The target is the NIF system FeS cluster assembly NifU C-terminal domain-containing protein from a Cryomorphaceae bacterium.

Target sequence: MLVNSLHERIEKALDEVRPFLANDGGDVSFERIDGDTVEVKFHGSCVGCNVSDFTLKGGIETTVLKYAPEIKRVIAVKA

Starting antibody Fv, numbered sequentially along each chain: VH: QVQLQQSGTELVMPGASVKMSCKASGYTFTSYYMHWVKQRPGQGLEWIGSIRPYTLSTSHNEKFKGKATLTVDESSSTAYMQLSSLTSEDSAVYFCSRGISKKSPMDYWGQGTSVTVSS VL: DIVLTQSPAILSVSPGERVSFSCRASQNVQAYLHWYQQRTNESPRLIIKYAKVLQSGIPSRFSGSGSGTDFTLSINSVESEDIADYYCQQTYGDPLTFGGGTKLELK

This is the structural model for those sequences.
């Protein structure tokens, strides 16, 4: 079993949620790791979609923490 | 707007190397993978490999290991592919394309670079 | 490698007809199957992502369906601008692979 880098584990987490985001017309990009915080950027209708920001952000954060437990939070950055 | 601008047509001799470029604009270069895709005349599409500018890590189709070398220059937002030991089988159009992740589709493509290896 | 088999190789249709393109994967790719259009002398263009999601800017006459191993792209009323080659692509596993393509032409 290969040990994946922190970045690759975060990417796996984002990929798990990406089909859900795509169904709502949205997407999420990895922007950077800042200490124990992952910065992401929302695209498309995820910025103004019907899914609450809390639900969308919470689901992404839970999934990221599952694959990368050394991460403490996921935050969204503006363009 | 998102744009991938590729370098121009290459006419090269067998055994030589060629290095082509793909300049990205309109997005954060380090947030996306850059892919390279081969298309021989009248034929389908073949994935060569990808580079992740954030980490500089690469992955290759095994068929192209040793043939294609992928690099980036972050300061110019430019990806490069070098093809070595050229043969007539390398005559093709080569596309760069971006993807938001490994499992994501290629949502923007360059215009292609034509390489012709003379006999 | 995950092999994608597209059928048929050529579809000949009249404008206004409904057309369907088939792509079959040699193993389960879940929803990580995408469709591209390539007109003559152009770059490929993403039309459907994740099996069924229409890419922004693509006409609503295009749709996608399927999951796992069997996937379909449909155009419900073909227009002359749809004349192109169509490719499926999987991103589930390495190497990334494309189908062999289906050429759409007018009768």
């Amino acid at each position: 079993m290969l040990v994946n880098s922190l970045h690759e584990r975060i990417e796996k987490a984002l990929d798990e949620v990406r089909p859900f985001l795509a169904n709502d017309g949205g997407d999420v990009s990895f922007e950077r790791i800042d200490g124990d915080t992952v910065e992401v950027k929302f695209h498309g209708s995820c910025v103004g979609c019907n899914v609450s920001d809390f639900t969308l952000k919470g689901g992404i954060e839970t999934t990221v923490l599952k694959y990368a437990p050394e991460i403490k939070r996921v935050i969204a950055v503006k363009a | 707007q998102v744009q991938l601008q590729q370098s121009g047509t290459e006419l090269v001799m067998p055994g030589a190397s060629v290095k082509m470029s793909c300049k990205a604009s309109g997005y954060t270069f380090t947030s996306y993978y850059m892919h390279w895709v081969k298309q021989r005349p009248g034929q389908g599409l073949e994935w060569i490999g990808s580079i992740r500018p954030y980490t500089l890590s690469t992955s290759h189709n095994e068929k192209f290991k040793g043939k294609a070398t992928l690099t980036v220059d972050e300061s110019s937002s430019t990806a490069y592919m070098q093809l070595s030991s050229l043969t007539s089988e390398d005559s093709a159009v080569y596309f760069c394309s971006r993807g938001i992740s490994k499992k994501s589709p290629m949502d923007y493509w360059g215009q292609g670079t034509s390489v012709t290896v003379s006999s | 490698d995950i092999v994608l088999t597209q059928s048929p190789a050529i579809l000949s249709v009249s404008p206004g007809e409904r057309v369907s393109f088939s792509c079959r994967a040699s193993q389960n790719v879940q929803a990580y199957l995408h469709w591209y259009q390539q007109r003559t002398n152009e770059s490929p263009r993403l039309i459907i992502k994740y099996a069924k999601v229409l890419q922004s800017g693509i006409p609503s006459r295009f749709s996608g369906s399927g999951s796992g191993t069997d996937f379909t792209l449909s155009i419900n009323s073909v227009e002359s601008e749809d004349i192109a080659d169509y490719y499926c692509q999987q991103t589930y596993g390495d190497p990334l692979t494309f189908g062999g393509g289906t050429k759409l032409e007018l009768k």

All structures and binding effects described here are computed predictions, not measurements.

The first step, H:Arg52→Asn in CDR-H2, is expected to enhance affinity (H: and L: mark the binder's heavy and light chains, and target residues have no prefix). The arginine forms a salt bridge with Glu11 and lies against His7, to which it also hydrogen-bonds. Asparagine only grazes His7, so the contacts do not explain the gain. Possibly, confining a long, charged side chain here costs more than its bonds repay. This variant becomes the parent, the best design so far and the base for further edits.

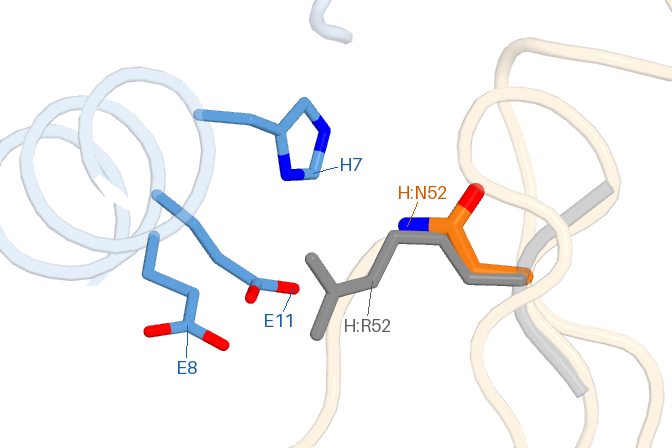
H:Arg52→Asn, with the old side chain in gray, the new one in orange and target residues His7, Glu8 and Glu11 in blue. Dashes in these pictures mark polar contacts in a single prediction; the text goes by what most predictions agree on, which may be fewer bonds.

H:Ser57→Tyr, in the same loop, is expected to reduce affinity. Neither side chain makes lasting contact with the target, which leaves the loss without an evident cause. The parent keeps its serine.

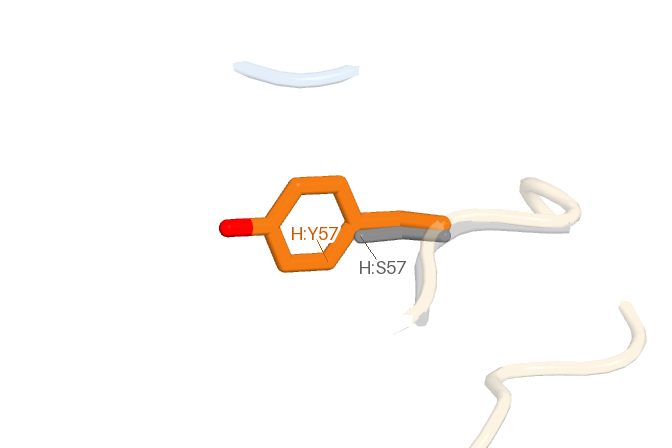
H:Ser57→Tyr, with no target residue near enough to be drawn.

With H:Ser101→Tyr in CDR-H3, a large reduction in affinity is expected. The serine sits against Glu11 and hydrogen-bonds to Asp15 and Arg18, on successive turns of a target helix. The tyrosine variant cannot be placed reliably on the target. A small hydroxyl probably fits among these charged residues where a phenol ring has no room, and serine stays.

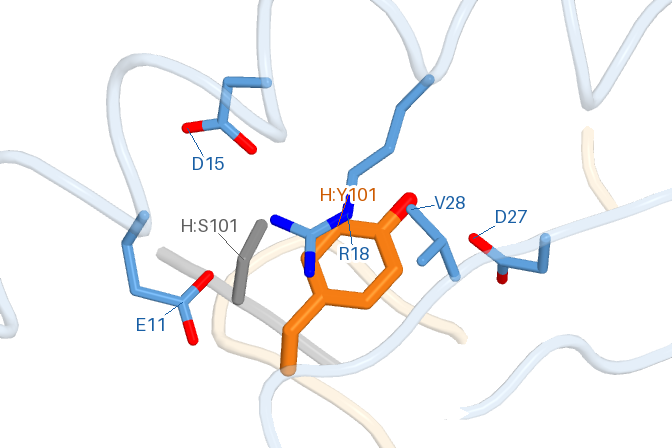
H:Ser101→Tyr beside target residues Glu11, Asp15 and Arg18.

The next step, H:Ile100→Ser, is expected to reduce affinity. In the parent, this CDR-H3 isoleucine rests on Arg18 and Ser29. Serine still meets Arg18 and adds a hydrogen bond to Asp27, while H:Tyr32 takes up contact with Ser29. The new bond, which must compete with water, apparently does not replace the surface that isoleucine buries. The edit is dropped.

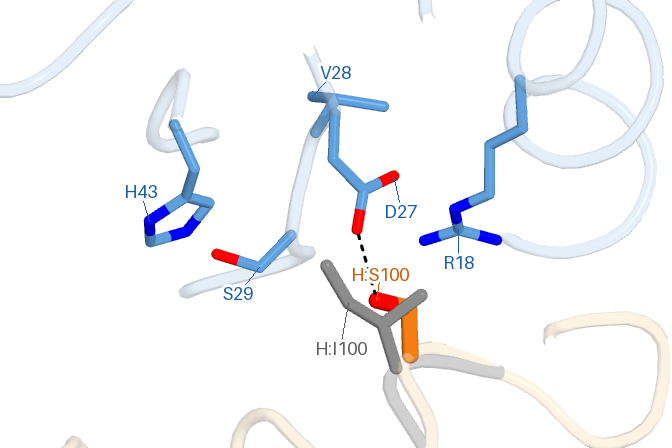
H:Ile100→Ser among target residues Arg18, Asp27, Val28, Ser29 and His43.

In CDR-H1, H:Tyr32→Lys is expected to reduce affinity sharply. The tyrosine only brushes His43, and the lysine is just as loosely engaged with Ser29 and Glu31. The larger changes lie elsewhere: H:Ser31 loses its hydrogen bonds to Glu31 and the Phe30 backbone, and H:Tyr54 leaves Arg32, although H:Ser57 gains a bond to Glu8. This suggests that the ring helps position its neighbors despite making little contact itself. It is retained.

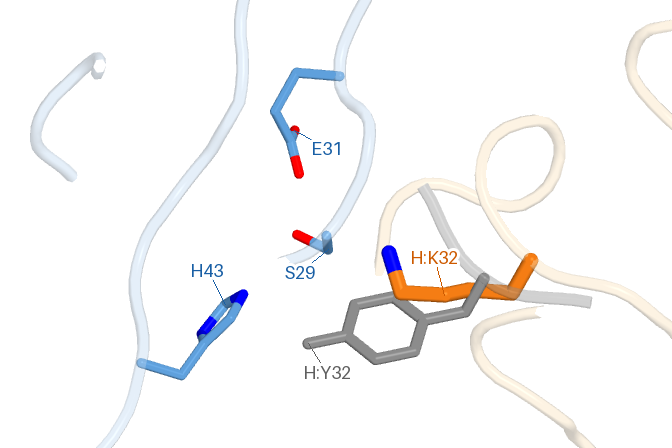
H:Tyr32→Lys near target residues Ser29, Glu31 and His43.

Made together, H:Ile100→Glu and L:Val53→Lys are expected to reduce affinity greatly. The isoleucine covers Arg18 and Ser29, and the valine, in CDR-L2, meets Ala22 and Asn23. With charges at both positions, no dependable binding arrangement emerges. Burying either charge could be costly, and glutamate might be repelled by nearby Asp27, but the two effects cannot be separated. Neither edit is kept.

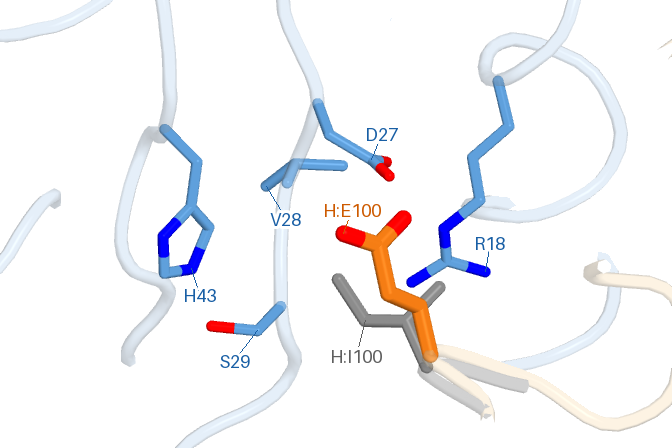
H:Ile100→Glu, overlaid on the parent's pose, with target residues Arg18, Asp27, Val28, Ser29 and His43.

L:Tyr50→Asn, also in CDR-L2, is expected to reduce affinity by a wide margin. The tyrosine lies across Arg18, Pro19 and Ala22, whereas the asparagine variant has no well-defined position on the target. A short amide is probably a poor cover for the nonpolar surface of proline, alanine and the arginine's stalk. The parent stands.

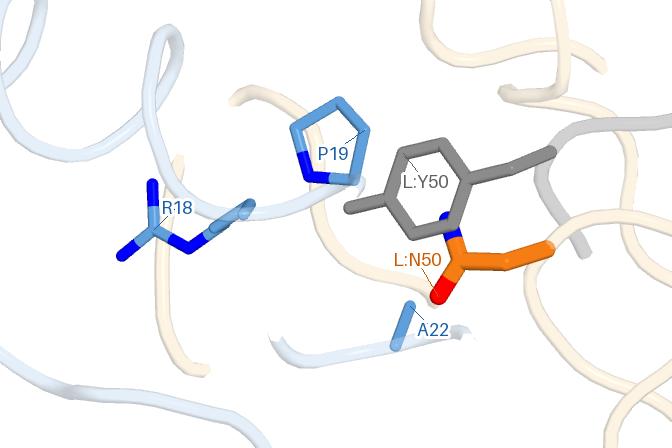
L:Tyr50→Asn facing target residues Arg18, Pro19 and Ala22.

For H:Tyr54→Val combined with H:Ile100→Met, the expectation is much reduced affinity. The CDR-H2 tyrosine contacts His7, Phe30 and Arg32 and hydrogen-bonds to the Ile33 backbone. Valine keeps only His7, and H:Ser31 also loses its bond to the Phe30 backbone. Methionine, meanwhile, extends the isoleucine's reach from Arg18 and Ser29 to Asp27 and His43. The missing ring is a plausible cause, but neither edit is tested alone, and both are discarded.

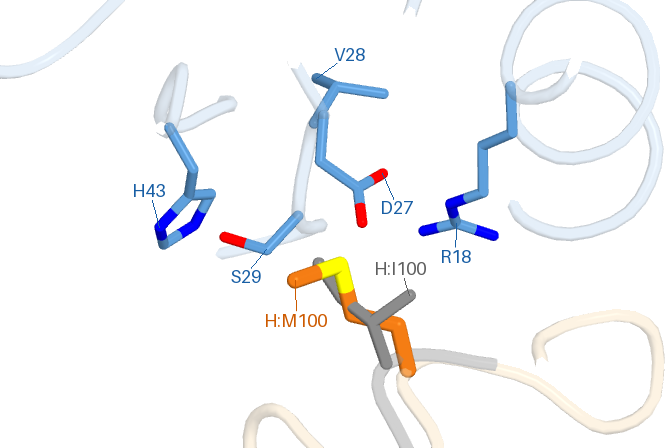
H:Ile100→Met among target residues Arg18, Asp27, Val28, Ser29 and His43.

Pairing H:Ser31→Gln with H:Tyr54→His is expected to reduce affinity strongly. In CDR-H1, glutamine preserves the serine's hydrogen bond to Glu31 but not the one to the Phe30 backbone. Histidine, though aromatic, holds none of the tyrosine's contacts. Bonds to a strand's backbone demand precise reach, so a longer side chain at one site and a shorter one at the other may both contribute. The parent is unchanged.

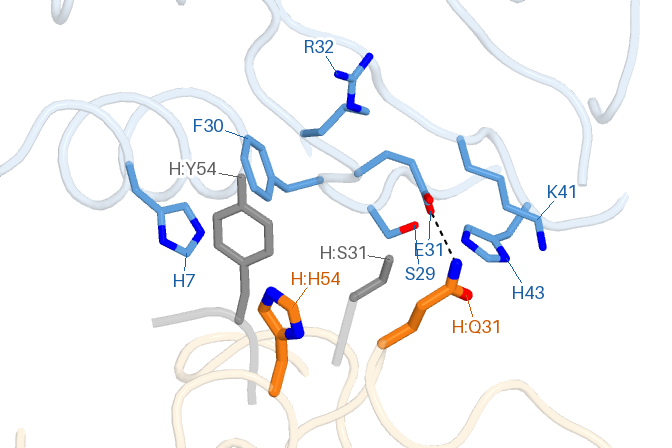
H:Ser31→Gln and H:Tyr54→His with target residues including His7, Phe30, Glu31 and Arg32.

The step L:Tyr50→Trp brings a steep expected reduction in affinity. Tryptophan touches Arg18, Pro19 and Ala22 just as tyrosine does, so the contacts offer no explanation. The larger ring may fit this stretch of helix only with strain. It is not adopted.

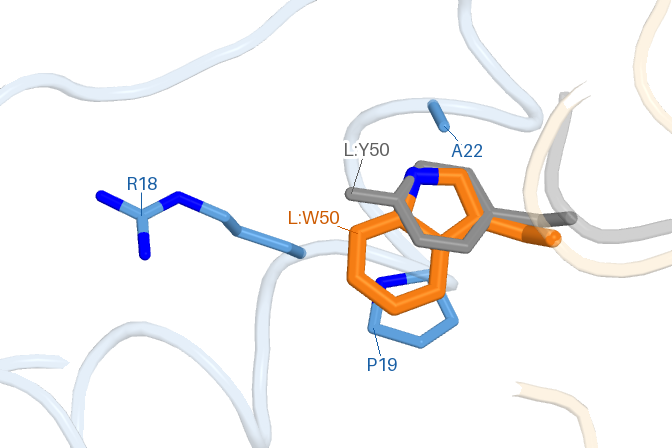
L:Tyr50→Trp facing target residues Arg18, Pro19 and Ala22.

Nearby, L:Val53→Trp is expected to reduce affinity substantially. Both residues lie against Ala22 and Asn23, so the added bulk finds no new partner. That alone does not account for so large a loss, though crowding is possible. Valine remains.

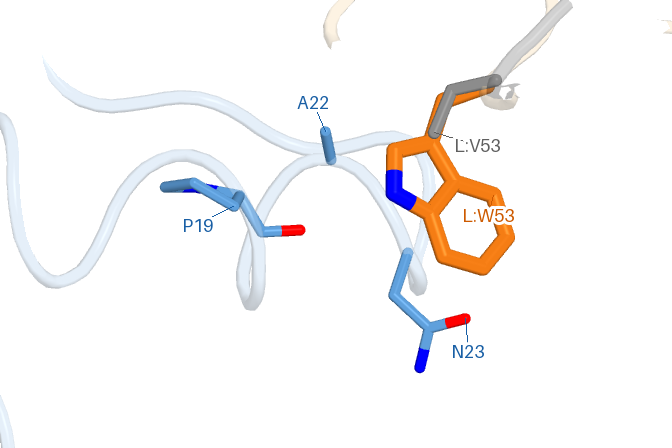
L:Val53→Trp beside target residues Pro19, Ala22 and Asn23.

Reduced affinity is expected from H:Thr55→Leu in CDR-H2. Leucine meets the same Asn4 and His7 as threonine, leaving the cause unclear. A small polar side chain may simply suit these polar helix residues better. The parent keeps threonine.

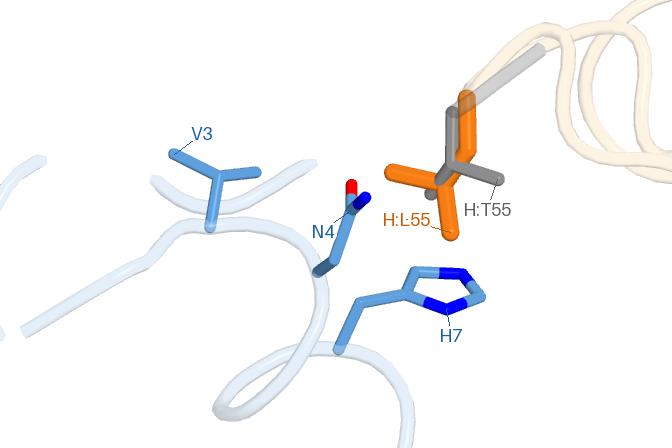
H:Thr55→Leu near target residues Val3, Asn4 and His7.

The light-chain pair L:Tyr32→Trp and L:Tyr50→Phe is expected to enhance affinity. In CDR-L1, the tyrosine only skims Asp15 and Pro19, while tryptophan settles against Asp15. In CDR-L2, phenylalanine holds Arg18 and Ala22, though the Pro19 contact lapses in this model. The broader indole may cover the helix better, and the hydroxyl of L:Tyr50 appears dispensable in this setting, but the gain belongs to the pair. Both edits enter the new parent.

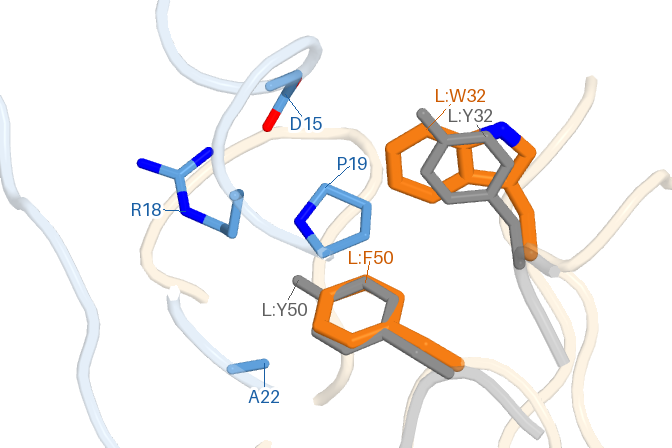
L:Tyr32→Trp and L:Tyr50→Phe along target residues Asp15, Arg18, Pro19 and Ala22.

Back in CDR-H2, H:Asn52→Phe is expected to enhance affinity. Where asparagine hardly reaches His7, phenylalanine nestles against both His7 and Phe30, spanning helix and strand. Taken with the first step, this suggests a site that is better off without arginine's charge and better still with a nonpolar ring against the target's own rings. The phenylalanine is carried forward in the parent.

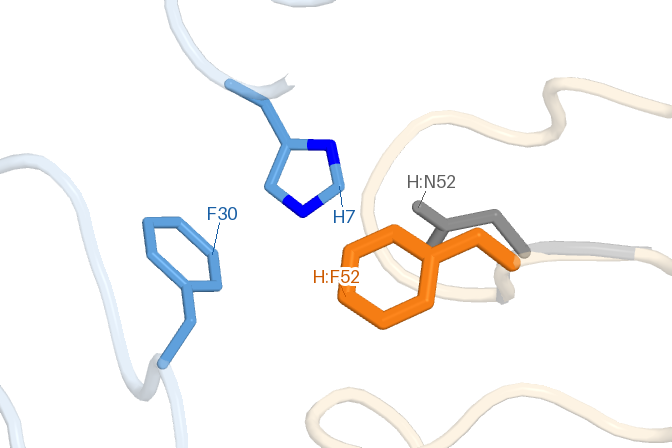
H:Asn52→Phe with target residues His7 and Phe30.

H:Tyr54→Pro with H:Ser57→Gln is expected to reduce affinity severely. Proline gives up the tyrosine's contacts with Phe30 and Arg32 and its bond to the Ile33 backbone. Glutamine only brushes His7 and Glu8, much as serine does Asn4 and Glu8. Elsewhere, H:Ser31 loses its bond to the Phe30 backbone, and H:Ser101 and H:Lys102 let go of Glu11. In exchange, H:Thr28 bonds to Lys41, and H:Tyr32 and H:Ile100 meet His43. Proline may reshape the loop and unsettle the wider interface, although its share is not isolated. Both edits are set aside.

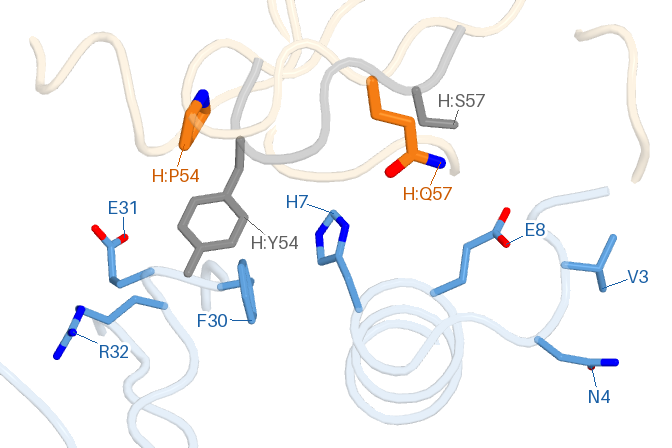
H:Tyr54→Pro and H:Ser57→Gln with target residues including Asn4, His7, Glu8, Phe30 and Arg32.

From H:Thr28→Tyr together with H:Thr55→Phe, a major reduction in affinity is expected. The CDR-H1 tyrosine loses the threonine's faint contact with Glu31. Phenylalanine keeps His7 but trades Asn4 for Phe30 and Ile33, and the binder shifts on the target. H:Ser31 exchanges its original hydrogen bonds for contact with Glu31 and a bond to that residue's backbone, H:Tyr33 gains a bond to His7, and H:Ile100 leaves Arg18. The new contacts seem to come at the expense of the overall fit, and neither edit is retained.

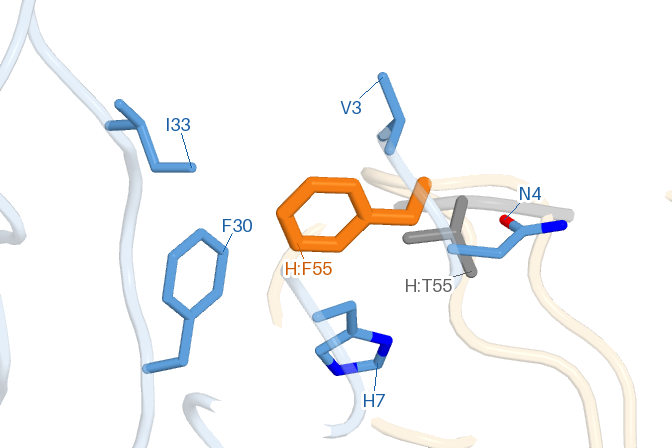
H:Thr55→Phe among target residues Val3, Asn4, His7, Phe30 and Ile33.

Within CDR-H1, H:Ser31→Asn and H:Tyr33→Thr are jointly expected to reduce affinity greatly. Asparagine engages both the side chain and the backbone of Glu31 but lacks the serine's bond to the Phe30 backbone. The tyrosine lies against Glu11 and hydrogen-bonds to it, whereas threonine makes no stable contact. The bond from the H:Lys102 backbone to Glu11 also disappears, as do the contacts of H:Ile100 with Arg18 and Val28. Either edit could be responsible for this loosening, and the parent stays as it is.

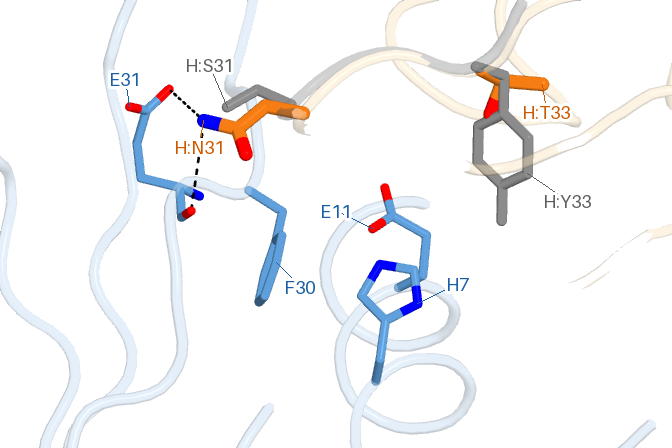
H:Ser31→Asn and H:Tyr33→Thr with target residues His7, Glu11, Phe30 and Glu31.

That parent is the best design overall. It differs from the start by H:Arg52→Phe, L:Tyr32→Trp and L:Tyr50→Phe, which together are expected to enhance affinity greatly, and its interface is modelled with confidence.

Final sequence: VH: QVQLQQSGTELVMPGASVKMSCKASGYTFTSYYMHWVKQRPGQGLEWIGSIFPYTLSTSHNEKFKGKATLTVDESSSTAYMQLSSLTSEDSAVYFCSRGISKKSPMDYWGQGTSVTVSS VL: DIVLTQSPAILSVSPGERVSFSCRASQNVQAWLHWYQQRTNESPRLIIKFAKVLQSGIPSRFSGSGSGTDFTLSINSVESEDIADYYCQQTYGDPLTFGGGTKLELK

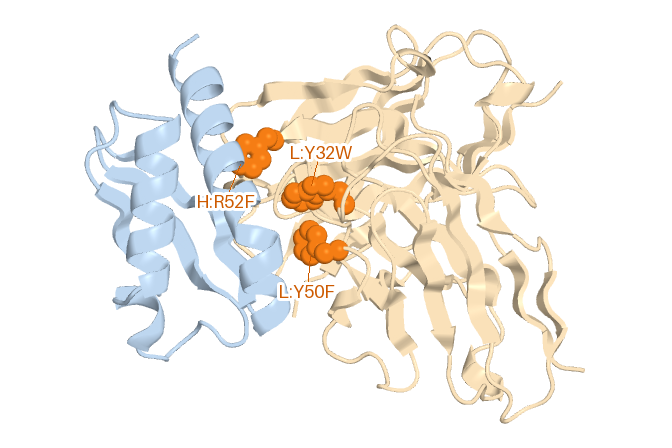
The whole final complex, with the target in pale blue, the binder in pale orange and the side chains that differ from the start as orange spheres.

Against this target, the predictions favor aromatic rings of the appropriate size, interspersed with small polar residues. Where His7 on the helix adjoins the strand from Phe30 to Ile33, they prefer the nonpolar ring of H:Phe52, a compact H:Thr55, and H:Tyr54 and H:Ser31 for their bonds to the target backbone. Every variant replacing either of the last two fares much worse, though always with a second edit present. H:Tyr32, which bonds to His43 in the final model, appears to support this region.

Along the charged face formed by Glu11, Asp15 and Arg18, the favored design uses hydrogen bonds from H:Tyr33, the small H:Ser101 and H:Ser104, and the H:Lys102 backbone. H:Lys103 rests on Asp15, and hydrophobic H:Ile100 spans Arg18 and the adjacent strand. From Asp15 to Asn23, the predictions favor L:Trp32 paired with the six-membered ring of L:Phe50, and a small nonpolar L:Val53.

They argue against enlarging H:Ser101, H:Thr55, H:Ser57 or L:Val53, against a short amide or an indole at L:50, and against making H:100 polar or placing lysine at H:32. An added contact is no reason in itself to expect higher affinity, especially if it comes with the loss of the bond from H:Ser31 to the Phe30 backbone or of the hold on Glu11 and Arg18.